Editing an antibody Fv against a glutaredoxin family protein

Target, a glutaredoxin family protein: MAIPDVVLLTKADCHLCTEARAAVERVTKSLGVQWTEQRIDSDPQLQERFAEEIPVVLVNGIQRDFWKIDEERLTRTLKKVLES

Starting Fv, with heavy (H:) and light (L:) chains each numbered sequentially: VH: QVQLVQSGAEVKKPGASVKVSCKASGYSFKYSIIHWVRQAPGQGLEWMGRISALYDTAKYAPRLQDRVTMTRDTSTSTVYMELSSLRSEDTAVYYCAREPRDTGPLGYWGQGTTVTVSS VL: DVVMTQSPLSLPVTLGQPASISCKSSQSLSLPLVIGDFNWFQQRPGQSPRRLIYEISKRDSGVPDRFSGSGSGTDFTLKISRVEAEDVGVYYCMQFLYSPYTFGQGTRLEIK

Structure prediction before any mutation:
């Protein structure tokens, strides 16, 4: 059983990030997996790639959603990782 | 079913502008990123830029940023690419392509719009 | 800009024979938290490009299992285990990590 690495990318002054945190927390808690938050404010490479898409959900290093997080889709993605 | 339907072929003179449309069929146009890619005859693919439908903001390839403008109309689920100060080397097929939210860029492509720039 | 260099540029193949296309990037396509911003596309004669492979190795919907992708860092490979007539066309790699996003110059696959 593989354990997913779930990261939420955020930045300062991010009006969508509060709801994104809540969505990721609800999904990961329901599946018994952990997640972390990574601010991009001090990382120029992450800023160049992601600043216009924040908040971003990464699962195992891959972008799986951005802006408004679809909890049903994230749940399906995490279940697939857990079942592999 | 995701479809991107582009406007028809254009013939332009050097110095003119062209505006190509790309109409999306889908429930989530608001949360879409649409890319534009062009291909000169017999040549490879060149990324021109992308537009966020949510924020109506665009990122352009630096080589084109002085001449390209991308916009969108959420009421018609349509994005536009306008290229000004046309040159003969802008003769190409112009594609719009949608970025799915979970599998990365250019997952769905429009049929292409041929723009011919000739004197 | 990140330069994507494909080899070979022309690939004549006998039907049923395997084919392999290399793509090398001028800088690594990995960040500590981010992988997989690398795709392969197929363009059949007279058609729009079609995404074949996303996330380095994942086949897109409807892509036959004879296509496989692999690689990391700067070196990426597309393989076709048994070339069929419908595989004729041009294949492009693309990086999507650093703006401007860039394609390889293309590999023309032909049946000889």
């Amino acid at each position: 059983m593989a354990i997913p690495d779930v990261v939420l990318l955020t930045k300062a002054d991010c009006h969508l990030c509060t709801e994104a945190r809540a969505a990721v927390e609800r999904v990961t808690k329901s599946l018994g997996v952990q997640w972390t938050e990574q601010r991009i404010d001090s990382d120029p490479q992450l800023q160049e790639r992601f600043a216009e898409e924040i908040p971003v959900v990464l699962v195992n290093g891959i972008q799986r959603d951005f802006w408004k997080i679809d909890e049903e889709r994230l749940t399906r993605t995490l279940k697939k990782v857990l079942e592999s | 079913q995701v479809q991107l339907v582009q406007s028809g072929a254009e013939v332009k003179k050097p110095g003119a502008s062209v505006k190509v449309s790309c109409k999306a069929s889908g429930y989530s146009f608001k949360y879409s990123i649409i890319h534009w890619v062009r291909q000169a005859p017999g040549q490879g693919l060149e990324w021109m830029g992308r537009i966020s439908a949510l924020y109506d903001t665009a990122k352009y390839a630096p080589r084109l940023q002085d001449r390209v403008t991308m916009t969108r109309d959420t009421s018609t689920s349509t994005v536009y690419m306008e290229l000004s100060s046309l040159r003969s080397e802008d003769t190409a097929v112009y594609y719009c392509a949608r970025e799915p939210r979970d599998t990365g860029p250019l997952g769905y492509w429009g049929q292409g719009t041929t723009v011919t720039v000739s004197s | 800009d990140v330069v994507m260099t494909q080899s070979p540029l022309s690939l004549p193949v006998t039907l049923g024979q395997p084919a392999s296309i290399s793509c090398k990037s001028s800088q690594s396509l990995s960040l500590p938290l981010v992988i997989g911003d690398f795709n392969w596309f197929q363009q059949r004669p007279g058609q729009s490009p079609r995404r074949l492979i996303y996330e380095i190795s994942k086949r897109d919907s409807g892509v036959p299992d004879r296509f496989s992708g692999s690689g990391s860092g700067t070196d990426f490979t597309l393989k076709i285990s048994r070339v069929e007539a419908e595989d004729v066309g041009v294949y492009y790699c693309m990086q999507f990590l650093y703006s401007p996003y860039t394609f390889g110059q293309g590999t023309r696959l032909e049946i000889k």

All structures and effects on binding described here were computed, and none was measured in a laboratory.

The first variant carried H:Arg101Lys in CDR-H3. The arginine formed a salt bridge with target Asp65, hydrogen-bonded to the backbone of Phe66 and Lys68, lay against Phe66 and sat near Arg73. With this edit, the binder was predicted to bind more strongly. Lysine kept the favorable contacts without the close approach to target Arg73. Less repulsion may explain the gain, although that proximity reappeared in a later model. This became the running best.

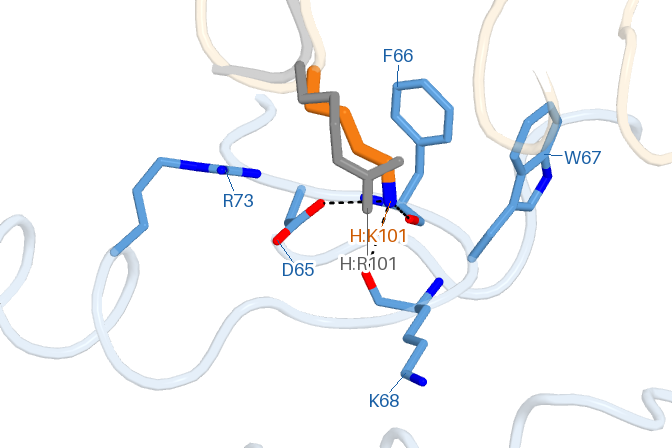
H:Arg101Lys, with the old side chain in gray, the new one in orange, and target Asp65, Phe66, Trp67, Lys68 and Arg73 in blue. Dashes in these pictures mark polar contacts in a single prediction; the text goes by what most predictions agree on, which may be fewer bonds.

The next variant combined H:Glu99Gln in CDR-H3 with L:Phe96His in CDR-L3. The glutamate hydrogen-bonded to target Gln63 but lay near Glu53, while the phenylalanine rested against target Arg49 and bonded to it through the backbone. Introducing both edits raised the predicted affinity. H:Gln99 only grazed target Glu53, Gln63 and Phe66, L:His96 kept the backbone bond, and H:Asp102 lost its packing against target Arg64. Relief of repulsion between the glutamates was a plausible cause, but neither edit was tested alone. Both were carried forward.

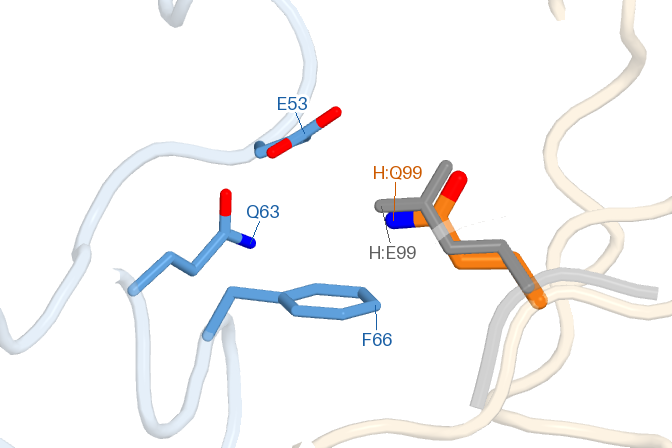
H:Glu99Gln beside target Glu53, Gln63 and Phe66.

L:Lys58Gln replaced a CDR-L2 lysine lying near the similarly charged target Arg64. The modelled hold on the target was neither tighter nor looser. Glutamine made no lasting contact, and H:Asp102 again packed against target Arg64. The repulsion had probably been minor, and the running best was unchanged.

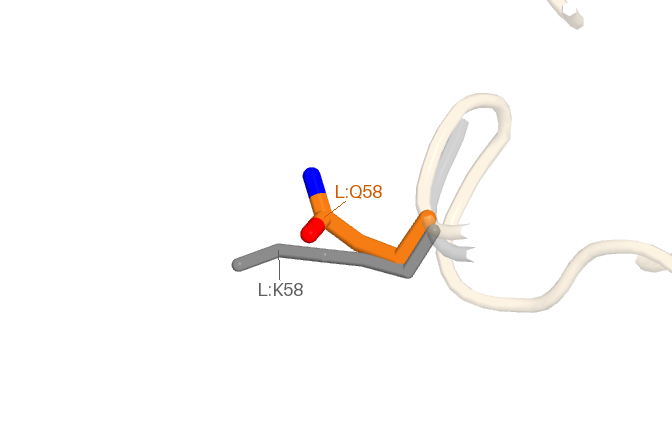
L:Lys58Gln, with no target residue near enough to draw.

H:Tyr55Thr removed a CDR-H2 ring that leaned on target Trp67. So edited, the binder was expected to bind about as strongly. Threonine had no consistent target contact, and H:Arg50 stopped packing against target Glu53. The ring seemed dispensable, perhaps because other heavy-chain residues also covered the tryptophan. The edit was not kept.

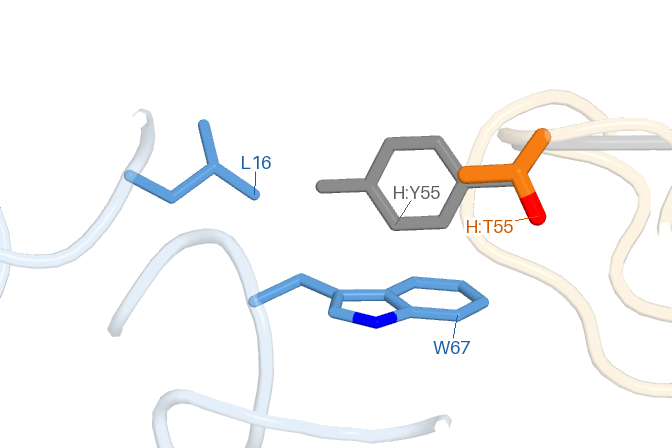
H:Tyr55Thr beside target Leu16 and Trp67.

H:Thr57Arg changed a CDR-H2 threonine that hydrogen-bonded to target Glu52. Introducing it left the predicted affinity about level. Arginine lay against that glutamate and formed a salt bridge, while H:Asp102 gained packing with target Arg64. The ion pair may only have repaid the cost of desolvating and ordering a long side chain. Threonine stayed.

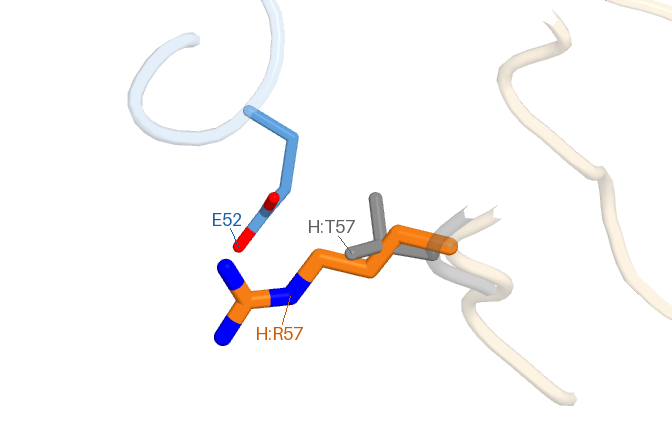
H:Thr57Arg beside target Glu52.

L:Leu97Asp put an acid in CDR-L3, where leucine had packed against target Arg49. The computed hold became looser. Aspartate scarcely reached that arginine, and H:Asp102 lost its salt bridge to target Arg73. Gains elsewhere did not compensate: H:Lys59 paired with target Glu48, H:Asp102 met target Arg64, and L:Leu31 met target Arg49. A short, charged group was probably a poor substitute for nonpolar cover along the arginine. The edit was dropped.

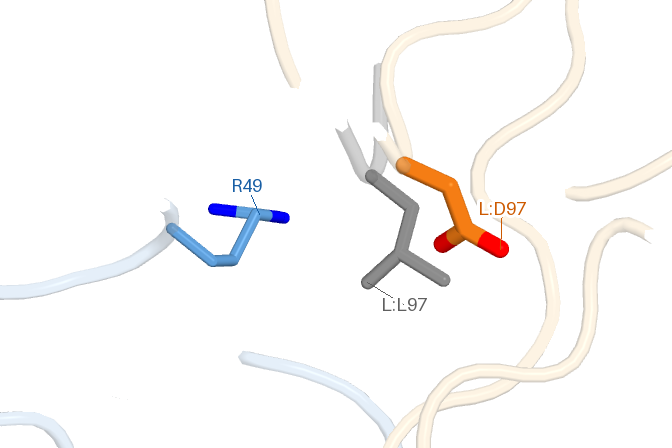
L:Leu97Asp beside target Arg49.

H:Gln99Arg replaced the CDR-H3 glutamine that lightly brushed target Glu53, Gln63 and Phe66. With this edit, the binder was predicted to bind about as strongly. Arginine hydrogen-bonded to target Gln63 and packed against Phe66, but also came near target Arg49. Repulsion may have cancelled the added contacts, and the running best retained glutamine.

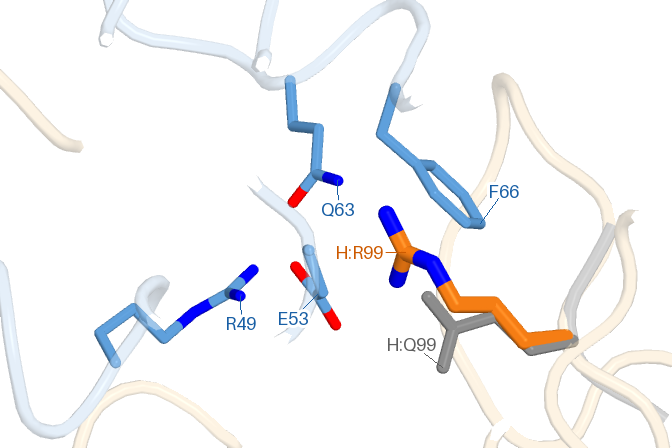
H:Gln99Arg among target Arg49, Glu53, Gln63 and Phe66.

H:Leu54Pro altered a CDR-H2 leucine in contact with target Trp67. Introducing it roughly preserved the modelled affinity. Proline lay against the same tryptophan, suggesting that either nonpolar side chain could serve and that the loop tolerated a stiffer backbone. The edit was not adopted.

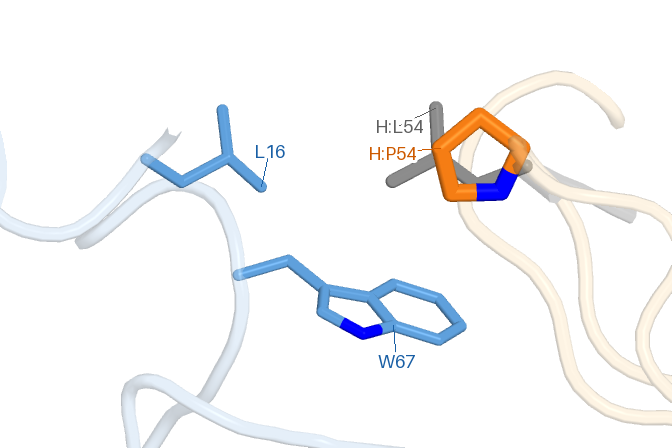
H:Leu54Pro beside target Leu16 and Trp67.

L:Ile35Ser changed a CDR-L1 residue that touched target Gly61 and shared a backbone-to-backbone hydrogen bond with it. The predicted hold was essentially unchanged. Serine lost the packing but kept the bond, and H:Asp102 gained contact with target Arg64. The main chain seemed to matter more than the side chain here. Isoleucine stayed.

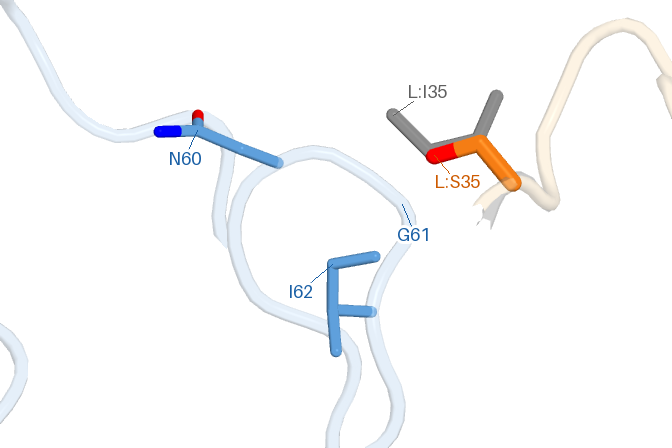
L:Ile35Ser beside target Asn60, Gly61 and Ile62.

L:Asp37Phe replaced a CDR-L1 aspartate that formed a salt bridge with target Arg49. So edited, the binder was expected to bind more strongly. The ring settled against target Arg49 and Phe50. Elsewhere, H:Lys59 formed a salt bridge with target Glu48, H:Asp102 packed against target Arg64, and L:Val34 reached target Leu58. Burying the aspartate may have cost more in lost hydration than its salt bridge returned. This variant became the running best.

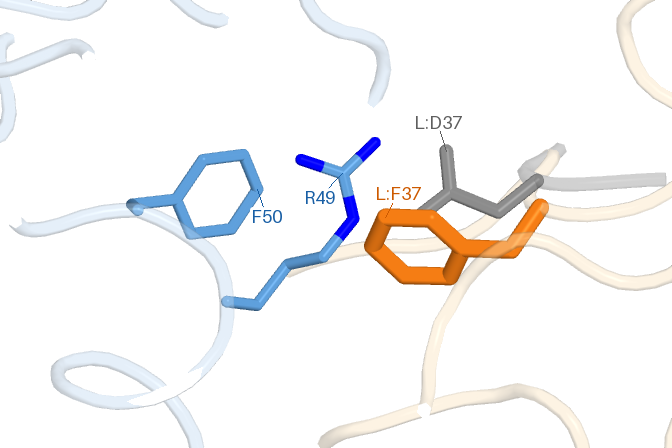
L:Asp37Phe beside target Arg49 and Phe50.

L:Ser99Asn enlarged a CDR-L3 serine in marginal contact with target Glu48. Introducing it kept the computed affinity about the same. Asparagine's contact was equally faint, and H:Lys59 lost its salt bridge to that glutamate. Neither interaction appeared to contribute much, and the edit was set aside.

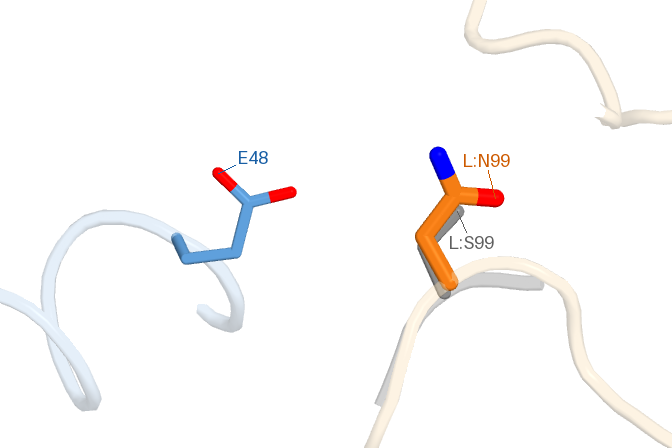
L:Ser99Asn beside target Glu48.

L:Phe37Asn exchanged the CDR-L1 ring lying on target Arg49 and Phe50 for a small amide. The modelled hold was neither tighter nor looser. Asparagine hydrogen-bonded to target Arg49, and the L:Ser99 backbone bonded to target Glu48. The H:Lys59 salt bridge, the L:Val34 contact with target Leu58 and a hydrogen bond from L:His96 to target Arg49 were lost. Because asparagine resembles aspartate yet matched phenylalanine, the earlier gain probably owed more to removing the charge than to adding a ring. Phenylalanine stayed.

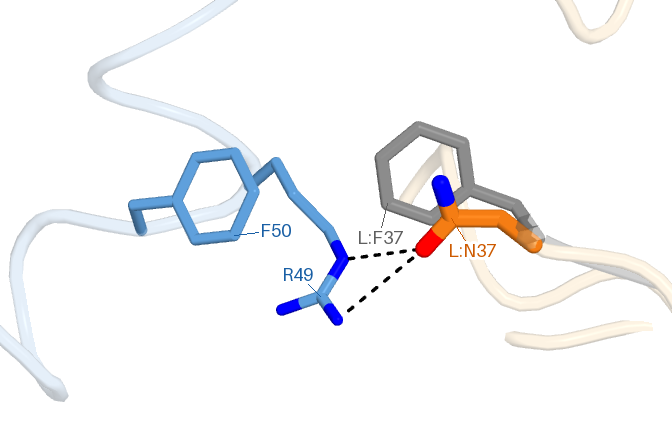
L:Phe37Asn beside target Arg49 and Phe50.

Another variant paired H:Tyr55Met in CDR-H2 with L:His96Glu in CDR-L3. The tyrosine lay against target Trp67, and the histidine hydrogen-bonded to target Arg49 through both backbone and side chain. With these edits, the binder was predicted to bind less strongly. Methionine still touched the tryptophan, and glutamate kept the backbone bond while forming a salt bridge with the arginine, so the contacts alone did not explain the loss. The earlier tolerance of H:Thr55 made the added acid the likelier cause, though it was not isolated. Neither edit was kept.

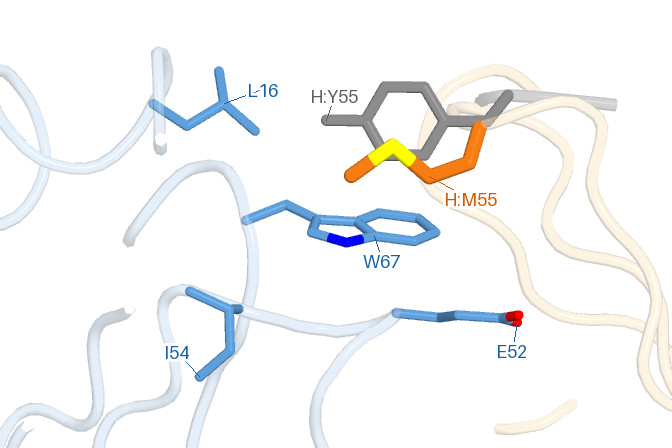
H:Tyr55Met among target Leu16, Glu52, Ile54 and Trp67.

L:Leu33Gly removed a CDR-L1 side chain that rested on target Gln38. Introducing it raised the predicted affinity. Glycine made only glancing contact with target Leu58 and Gly61, which did not account for the gain. Less bulk or greater backbone freedom may have let the loop sit more comfortably. The edit joined the running best.

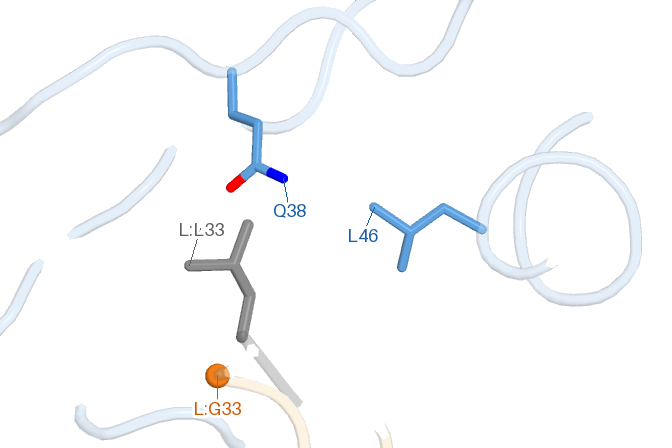
L:Leu33Gly beside target Gln38 and Leu46.

L:Lys58Gln was tried again in this background, where the CDR-L2 lysine had no persistent target contact. The computed hold stayed about the same. Glutamine found no partner either, consistent with a position outside the working interface. Lysine stayed.

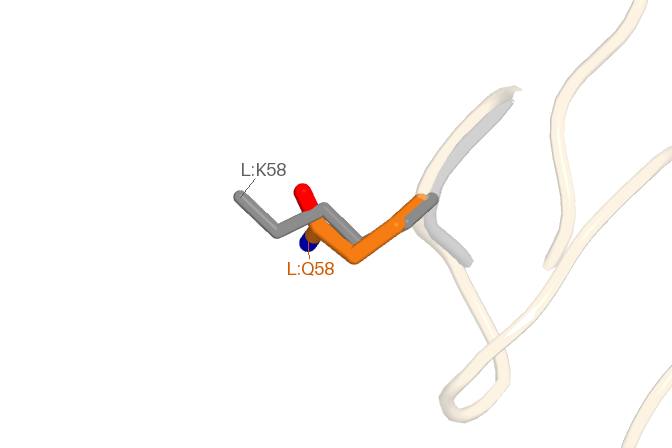
L:Lys58Gln, with no target residue within drawing range.

H:Ala53Val in CDR-H2 was then combined with L:Lys58Gln. Neither original residue consistently touched the target. So edited, the binder was expected to bind about as strongly. Valine just brushed target Trp67 and glutamine remained unengaged, probably too little change to matter. Neither edit was carried forward.

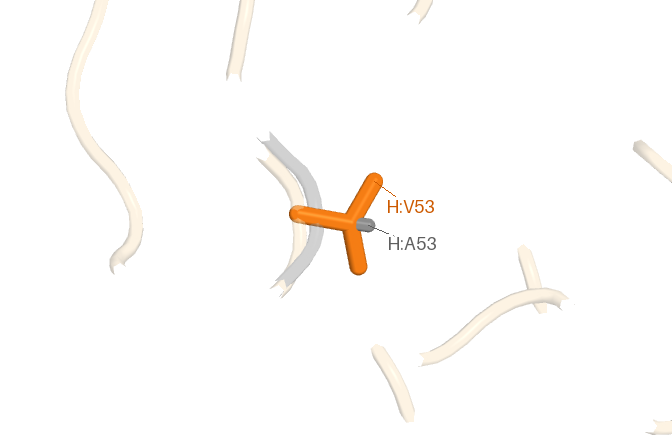
H:Ala53Val, with no target residue close enough to show.

The best design overall carried H:Glu99Gln, H:Arg101Lys, L:Leu33Gly, L:Asp37Phe and L:Phe96His. It was predicted to bind far better than the starting Fv, and its interface was modelled with confidence.

Final Fv: VH: QVQLVQSGAEVKKPGASVKVSCKASGYSFKYSIIHWVRQAPGQGLEWMGRISALYDTAKYAPRLQDRVTMTRDTSTSTVYMELSSLRSEDTAVYYCARQPKDTGPLGYWGQGTTVTVSS VL: DVVMTQSPLSLPVTLGQPASISCKSSQSLSLPGVIGFFNWFQQRPGQSPRRLIYEISKRDSGVPDRFSGSGSGTDFTLKISRVEAEDVGVYYCMQHLYSPYTFGQGTRLEIK

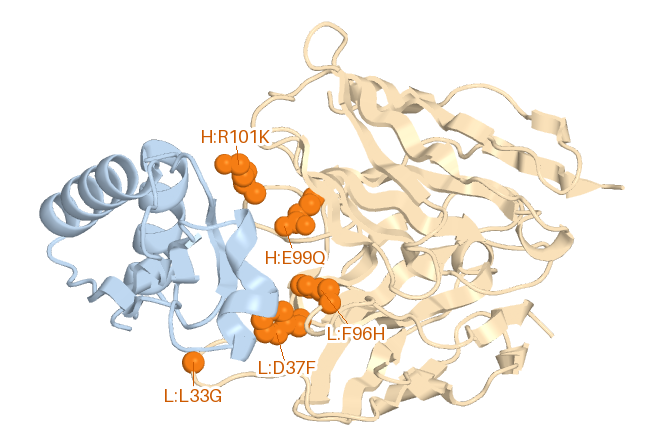
The final complex, with the target in pale blue, the binder in pale orange and the side chains that differ from the start as orange spheres.

The predictions favored a binder that engaged both the target's Gly61 to Lys68 segment and its helix around Arg49. Along the segment, lysine was preferred to arginine at H:101, pairing with target Asp65 and bonding to the neighboring backbone. H:Asp102 and L:Glu55 supplied acids for target Arg73 and Arg64, respectively, although neither was varied. H:Tyr31, H:Ile33, H:Ser52, H:Leu54 and H:Tyr55 surrounded target Trp67, with smaller side chains tolerated at H:54 and H:55. In CDR-L1, glycine was favored at L:33, while L:35 seemed to need mainly its backbone bond to target Gly61.

On the helix, H:Arg50 paired with target Glu53, and the predictions favored uncharged neighbors for target Arg49: phenylalanine or asparagine at L:37, leucine at L:97 and, less certainly, histidine at L:96. Glutamine or arginine served at H:99, near target Glu53. The main thing to avoid was an acid at these four positions, where each comparison favored the design without it, though the evidence at L:96 and H:99 came from paired edits. An extra salt bridge was not by itself a reliable route to stronger predicted binding.